A binder for this site on a bacterial thioesterase domain-containing protein has to grip an exposed helix and its flanking loops, where acidic and basic side chains lie among a few hydrophobic ones. Water competes for every polar group, so contacts must repay the cost of displacing it.

Target sequence: MRKFELKRSDFSYSYKVATRWKDMDSYGHVNNATYLTYFEDARITMIKKWKLKEKSLIVASIKVDYLAQIKHPSSLEVCAKVSRVGGSSFDVLSYIFEEGGDKPVAVSTIVVVCFDYERQRPVRVFPQILEEVKE

Starting nanobody (VHH): DVQLVESGGGVVQPGGSLRLSCVASGYSIEDFRLGWYRQAPGKEREKVAHILTSGRTNYADSAKGRFTISRDESKNTVYLQMNSLRPEDTAAYYCRAYDLYTKPVYWGQGTLVTVSS

The predicted pose of the binder on its target:
Amino acid sequence: MRKFELKRSDFSYSYKVATRWKDMDSYGHVNNATYLTYFEDARITMIKKWKLKEKSLIVASIKVDYLAQIKHPSSLEVCAKVSRVGGSSFDVLSYIFEEGGDKPVAVSTIVVVCFDYERQRPVRVFPQILEEVKE
Amino acid sequence: DVQLVESGGGVVQPGGSLRLSCVASGYSIEDFRLGWYRQAPGKEREKVAHILTSGRTNYADSAKGRFTISRDESKNTVYLQMNSLRPEDTAAYYCRAYDLYTKPVYWGQGTLVTVSS
């Protein structure tokens, strides 16, 4: 059964990244931990457009499905969107595509919490995030 | 209660400019998706422009390049700057606010714009 059927056009944001020599592990492929940095860069680029106050978000969990190995050099496109909104949290769904490929090489769901850093407590999800999934 | 009051409508010649204002009361506009709609006689109300809580804007094709939506949170006001006006822009213009948390839509009573020679 096919999973992960979304196309680039199903995402609101994309971020291009070129792999680096240091991204490789001893097996000659991008280290699994390094994928998290690709996802983070895309997520930060998306979040910057919301113009939130500084230190207002905290990552609660990350799930990554690794679908294909990546070798350096490679040009990647990391696509991202808000896929779920809860009371104080939201999910960011991201696909990584290789240049010229139409299937993702990795998929991530990241749970992010709207957070009051001063009080160390979750807060109601910000309206900018509600607006990402509503009309 | 949220109330929206539009102003700035009037009669203007083709090629002229008008600035519409919509003052909100009852709530801060920062939690709303805000927009301008218009309705010409005998036609359905149509979107002209939206401004999102992030500040991103969206325009109908008929408005792109000529109209600019903006907001001033300190005055609780949303604006529509209309330039290069054409006779087909003649309509009642309505301010719309969508409460992103509770989902009601609020409308103003409208302001009339007439573009004629």
């Amino acid at each position: 059964m096919r999973k992960f059927e979304l196309k680039r056009s199903d995402f609101s944001y994309s971020y291009k990244v070129a792999t680096r020599w240091k991204d490789m592990d001893s097996y000659g492929h991008v280290n699994n931990a390094t994928y998290l940095t690709y996802f983070e860069d895309a997520r930060i680029t998306m979040i910057k457009k919301w113009k939130l106050k500084e230190k207002s978000l905290i990552v609660a969990s990350i799930k990554v499905d690794y679908l294909a190995q990546i070798k350096h050099p490679s040009s990647l496109e990391v696509c991202a969107k808000v896929s779920r909104v809860g009371g104080s949290s939201f999910d960011v769904l991201s696909y990584i595509f290789e240049e010229g490929g139409d299937k993702p090489v990795a998929v991530s769901t990241i749970v992010v919490v709207c957070f009051d850093y001063e009080r160390q407590r979750p807060v109601r999800v910000f309206p900018q995030i509600l607006e990402e999934v509503k009309e | 209660d949220v109330q929206l009051v539009e102003s700035g409508g009037g009669v203007v010649q083709p090629g002229g400019s008008l600035r519409l204002s919509c003052v909100a009361s009852g709530y801060s506009i920062e939690d709303f998706r805000l927009g301008w709609y218009r309705q010409a006689p005998g036609k359905e109300r149509e979107k002209v422009a939206h401004i999102l809580t992030s500040g991103r804007t969206n325009y109908a094709d008929s408005a792109k390049g000529r109209f600019t939506i903006s907001r001033d949170e300190s005055k609780n006001t949303v604006y529509l700057q209309m330039n290069s006006l054409r006779p087909e822009d003649t309509a009642a213009y309505y301010c719309r606010a969508y409460d992103l948390y509770t989902k009601p839509v609020y409308w103003g009573q409208g302001t009339l714009v007439t573009v004629s020679s």

Residues are numbered sequentially along each chain, not by an antibody scheme. All structures and binding outcomes here are computational estimates, and none has been measured.

At the outset, the binder's CDR2 lies against the target helix carrying Pro127, Gln128 and Glu131, while Arg33 in CDR1 pairs with Glu131. CDR3 reaches the same helix and the loops on either side. Each candidate is made from, and compared with, the best design so far, called the template. Changes always refer to binder residues.

The first candidate is Thr53Ala, in CDR2. The threonine rests against the target's Pro127, Gln128 and Glu131 and hydrogen-bonds to the latter two. The change is predicted to be advantageous and enters the template. Alanine keeps the contacts with Pro127 and Gln128 and the bond from its own backbone to Glu131. Elsewhere, the binder's Asp31 gains a salt bridge to target Arg124, its Tyr98 meets Glu135, and its Lys103 is no longer close to Lys134. A smaller side chain may let the binder settle better, outweighing the lost hydrogen bonds.

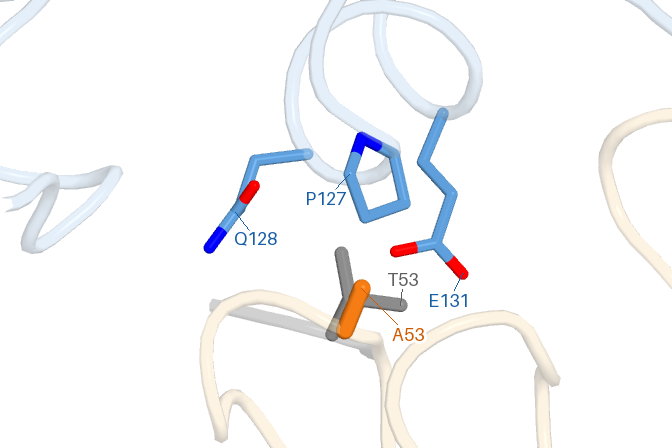
Thr53Ala beside Pro127, Gln128 and Glu131, with the old side chain gray, the new one orange and target residues blue. These views use one predicted model apiece and draw its polar contacts as dashes; the text counts only contacts that most of the models share.

Tyr98Asn replaces a CDR3 ring that lies against the target's Glu135. It is predicted to be severely damaging. The candidate cannot be placed on the target with confidence, which suggests that a short amide is a poor substitute for a broad aromatic surface.

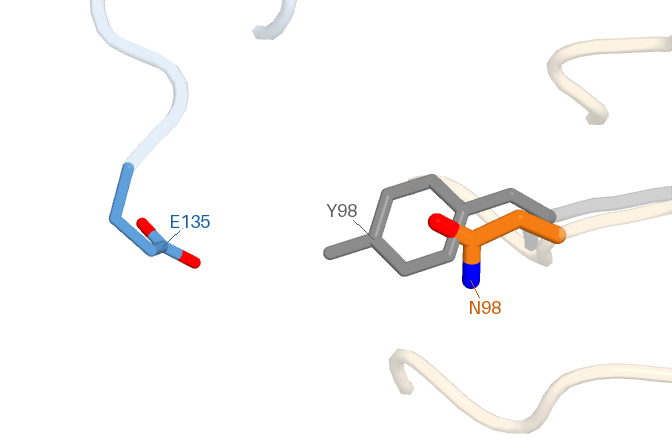
Tyr98Asn with target Glu135.

Lys103Asp reverses the charge of a CDR3 residue that has no consistent target contact, though it began near Lys134. Predicted to be advantageous, it is carried forward. The aspartate forms a salt bridge with the target's Lys134, the likely source of the gain. The binder's Tyr98 also shifts from Glu135 to Lys134, the backbone of its Leu100 bonds to Lys134, and its Arg33 gives up a salt bridge with Glu135.

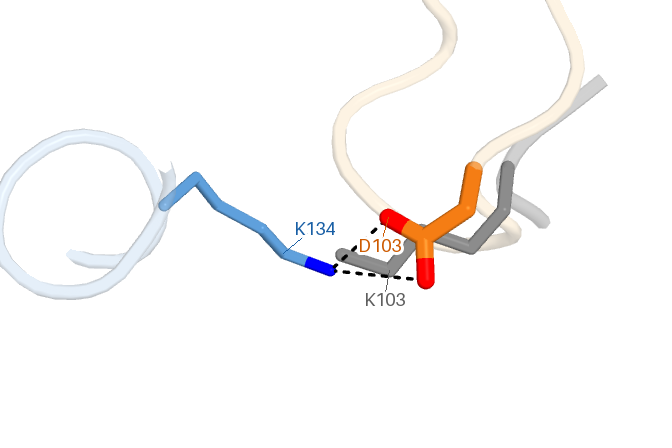
Lys103Asp with target Lys134.

Besides that backbone bond, Leu100 in CDR3 touches the target's Pro127, Leu130 and Glu131. Leu100Ile is predicted to be severely damaging, leaving no reliable model of the complex. The two side chains are equal in size, but isoleucine branches next to the backbone and may fit the helix poorly or distort the loop.

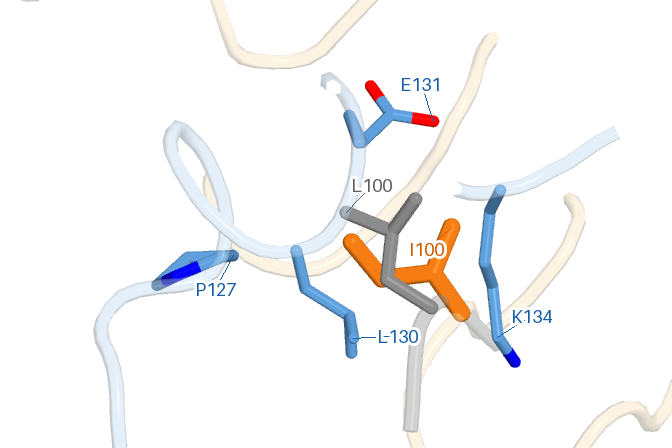
Leu100Ile among target Pro127, Leu130, Glu131 and Lys134.

Arg33Leu alters the CDR1 residue that forms a salt bridge with the target's Glu131 and a hydrogen bond to the backbone of Glu135. The change is predicted to be damaging. Leucine makes no lasting contact with the target, presumably because it is shorter and can supply neither interaction.

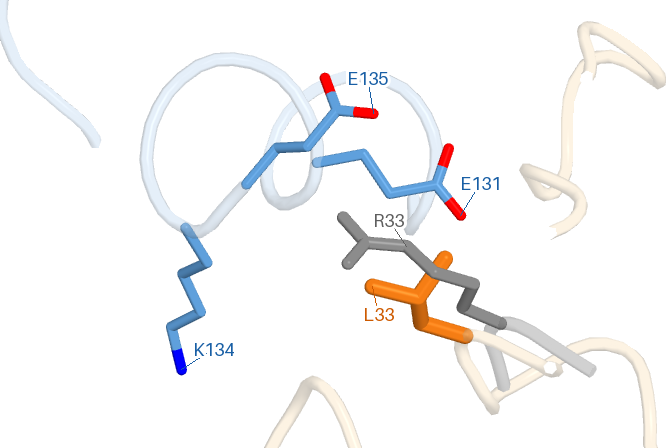
Arg33Leu with target Glu131, Lys134 and Glu135.

Arg33Tyr exchanges the same arginine, with its links to Glu131 and Glu135, for an aromatic ring. This is predicted to be severely damaging, and no dependable binding arrangement emerges. A rigid, neutral phenol probably cannot stand in for a flexible cation with several hydrogen-bond donors.

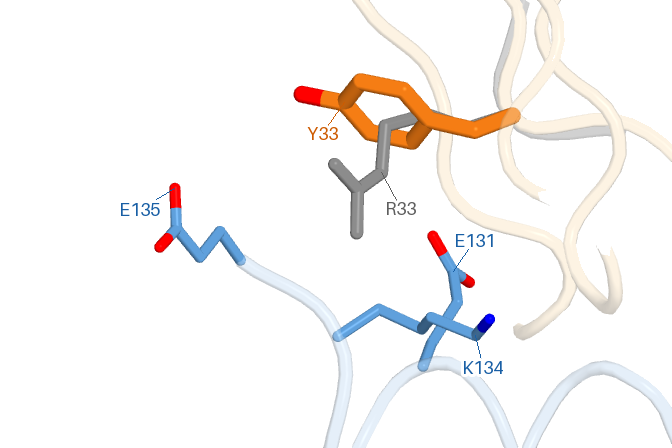
Arg33Tyr laid onto the earlier design's pose, with target Glu131, Lys134 and Glu135.

Asp31Asn neutralizes the CDR1 partner in the salt bridge with the target's Arg124. It is predicted to be tolerated, with essentially no difference, so the template keeps aspartate. Asparagine only grazes Arg124 and Pro127. The salt bridge seems to be worth little, as is common for ion pairs exposed to water.

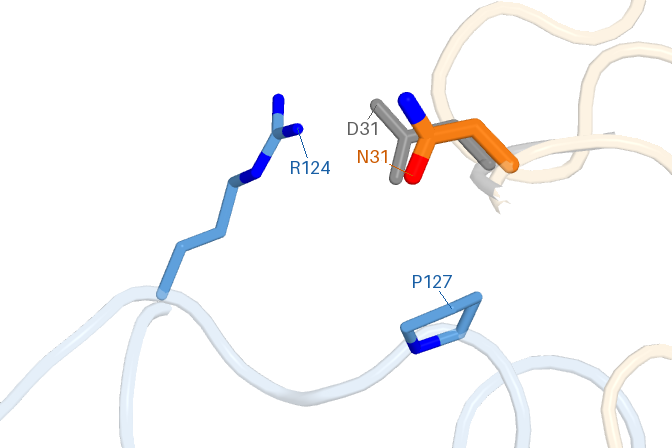
Asp31Asn with target Arg124 and Pro127.

Tyr98Phe removes the hydroxyl from the ring that now leans on the target's Lys134. This change is predicted to be tolerated but brings no gain, and tyrosine stays. Phenylalanine keeps the Lys134 contact. Taken with the asparagine result, this points to the ring as the useful part.

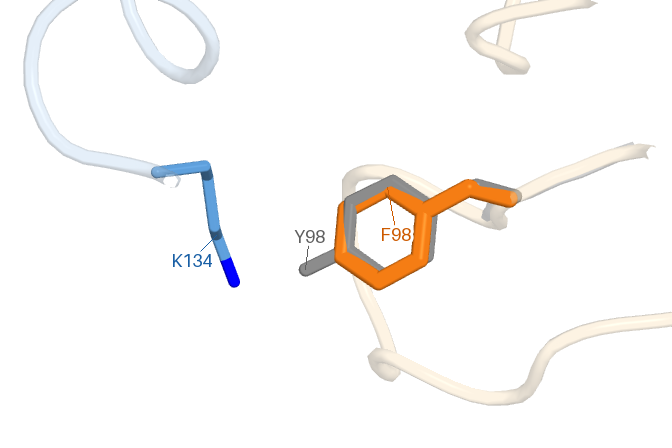
Tyr98Phe with target Lys134.

Pro104Ala falls in CDR3, at a position with no regular contact with the target. The change is predicted to be advantageous and joins the template. Alanine makes no regular contact either, so the contacts do not explain the gain. Removing proline's backbone constraint might help the loop position its neighboring residues.

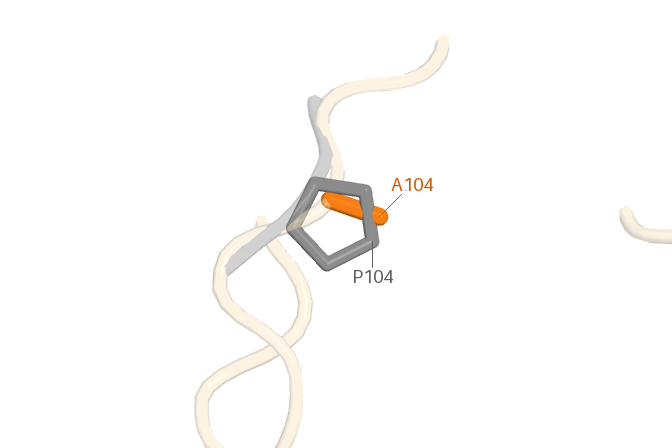
Pro104Ala, with no target residue close enough to be drawn.

Ala53Ser adds a hydroxyl where the binder meets the target's Pro127 and Gln128 and bonds through its backbone to Glu131. It is predicted to be tolerated, leaving the candidate level with the template, which retains alanine. Serine preserves those contacts and adds hydrogen bonds to the backbones of Pro127 and Gln128. These may only just repay the cost of taking the hydroxyl out of water.

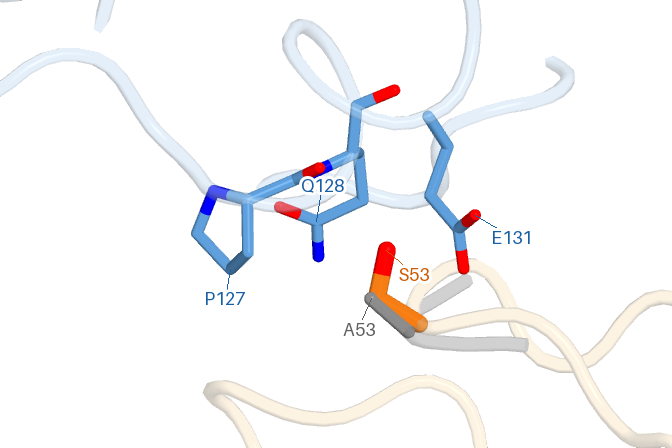
Ala53Ser with target Pro127, Gln128 and Glu131.

Leu52Lys/Tyr98Trp changes CDR2 and CDR3 together. The leucine rests on the target's Glu131, and the tyrosine by now only brushes Lys134. The pair is predicted to be advantageous, and both changes are adopted. Lys52 stays against Glu131 without forming a salt bridge, Trp98 covers both Lys134 and Glu135, and the binder's Leu100 now lies against Lys134. A wider ring and a positive charge near a glutamate could each help, but neither is tested alone.

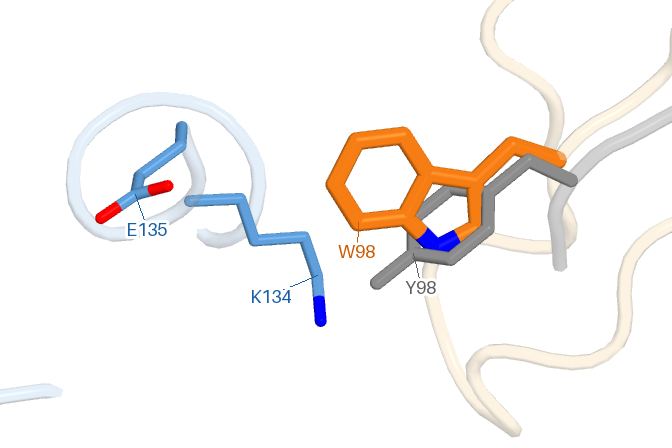
Tyr98Trp with target Lys134 and Glu135.

Ser54Arg lengthens a small CDR2 residue that sits against the target's Trp50. The change is predicted to be severely damaging. Arginine leaves Trp50 for Pro127 and Gln128. The binder's Asp31 trades its Arg124 salt bridge for contact with Pro127, its Ala53 loses Gln128, and its Arg56 loses a hydrogen bond to Tyr13. The long side chain appears to displace CDR2.

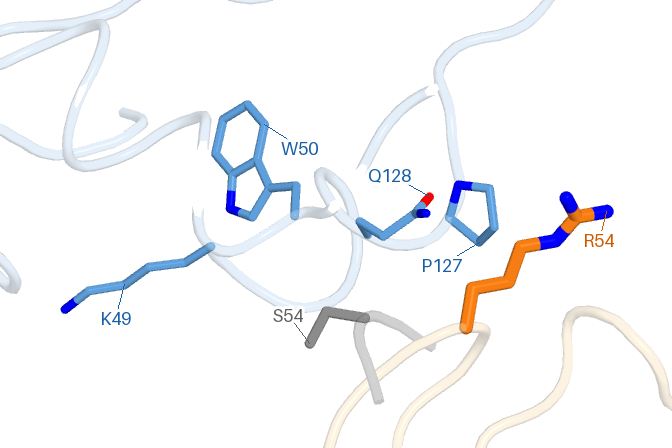
Ser54Arg with target Lys49, Trp50, Pro127 and Gln128.

Arg33Lys keeps the positive charge of a residue that lies along the target's Glu131, pairs with it and bonds to the Glu135 backbone. It is predicted to be severely damaging. Lysine holds only the bond to Glu135, and the binder's Leu100 loses some of its contact with Lys134. Charge alone is apparently insufficient, and spanning both glutamates may take arginine's reach and flat guanidinium group.

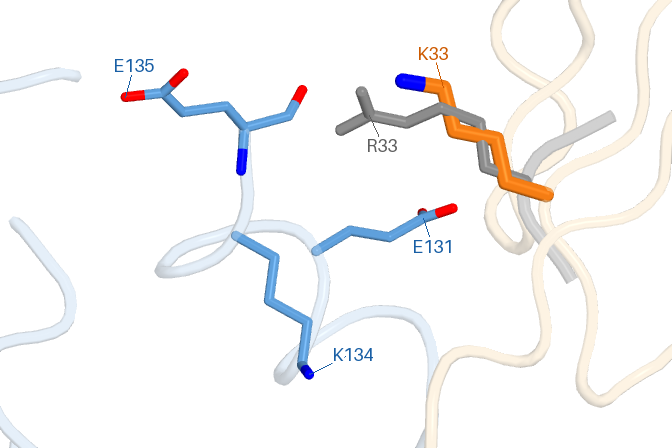
Arg33Lys with target Glu131, Lys134 and Glu135.

Arg33Asn/Ala53Tyr replaces both the arginine linking the target's Glu131 and Glu135 and the alanine beside Pro127 and Gln128. The combination is predicted to be severely damaging, and its position on the target becomes uncertain. Loss of the arginine could suffice, given the other substitutions there, and tyrosine may crowd the helix, but the two effects cannot be separated.

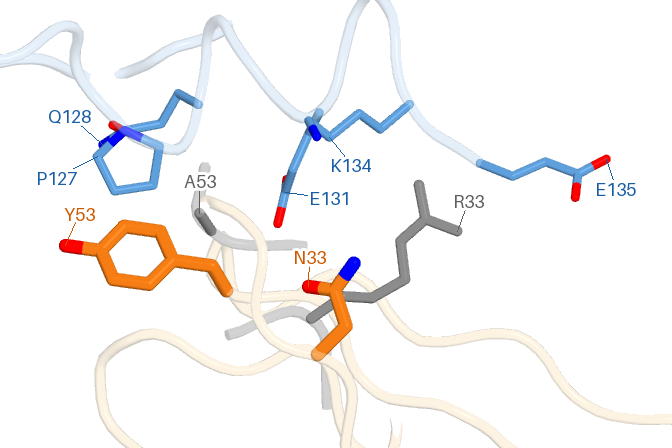
Arg33Asn/Ala53Tyr with target Pro127, Gln128, Glu131, Lys134 and Glu135.

Ala53Leu enlarges the side chain against the target's Pro127 and Gln128, this time as a single change. It is predicted to be damaging. Leucine keeps both contacts and the backbone bond to Glu131, while the binder's Asp31 loses its salt bridge to Arg124. Since that bridge seemed dispensable earlier, its loss is more likely a sign that the added bulk shifts the binder.

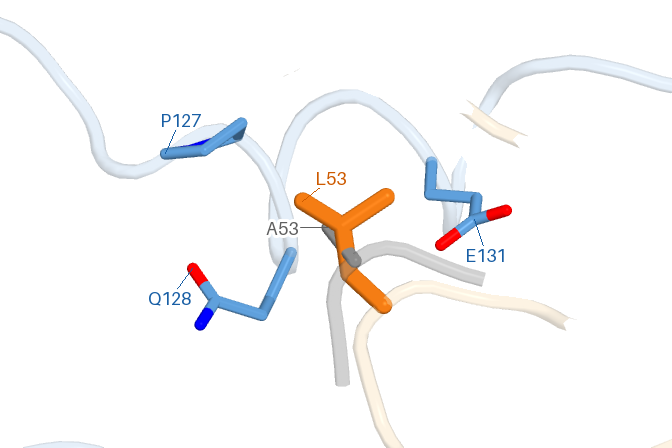
Ala53Leu with target Pro127, Gln128 and Glu131.

Ser54Phe puts a ring in place of the serine touching the target's Trp50. The change is predicted to be damaging. Phenylalanine meets Gln128 instead of stacking with the tryptophan, and the binder's Ala53 loses its own Gln128 contact. As with arginine, there seems to be too little room beside Trp50.

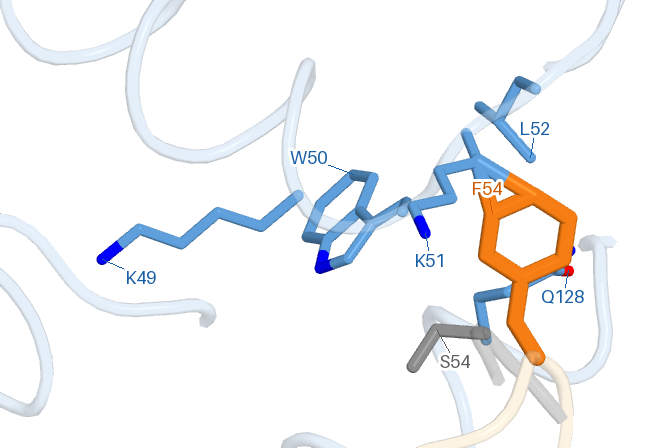
Ser54Phe with target Lys49, Trp50, Lys51, Leu52 and Gln128.

The best design overall carries Leu52Lys/Thr53Ala/Tyr98Trp/Lys103Asp/Pro104Ala. It is predicted to bind far better than the starting nanobody, and its interface is modelled with confidence.

Final sequence: DVQLVESGGGVVQPGGSLRLSCVASGYSIEDFRLGWYRQAPGKEREKVAHIKASGRTNYADSAKGRFTISRDESKNTVYLQMNSLRPEDTAAYYCRAWDLYTDAVYWGQGTLVTVSS

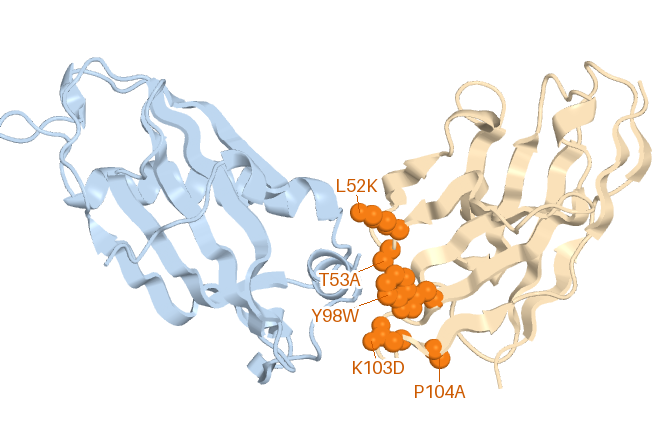
The final complex, with the target pale blue, the binder pale orange and side chains that differ from the start shown as orange spheres.

For this target, the predictions favor a binder centered on Glu131 and the helix around it. They favor arginine at binder position 33, spanning Glu131 and the Glu135 backbone, and leucine at 100, fitted against Pro127, Glu131 and Lys134. Position 98 suits an aromatic ring by Lys134, with tryptophan favored when accompanied by Lys52. Aspartate at 103 complements Lys134, and alanine is preferred to proline at 104. Positions 53 and 54 do best small, with alanine or serine against Pro127 and Gln128, and serine against Trp50.

The charge on the binder's Asp31 appears optional. Its Arg56, which meets Tyr13 and Glu132, and its Tyr101, which meets Arg124, Val125, Pro127 and Leu130, also form part of the interface but remain untested. The predictions argue against bulk at 53 or 54, a short amide at 98, and even the seemingly conservative choices of lysine at 33 and isoleucine at 100.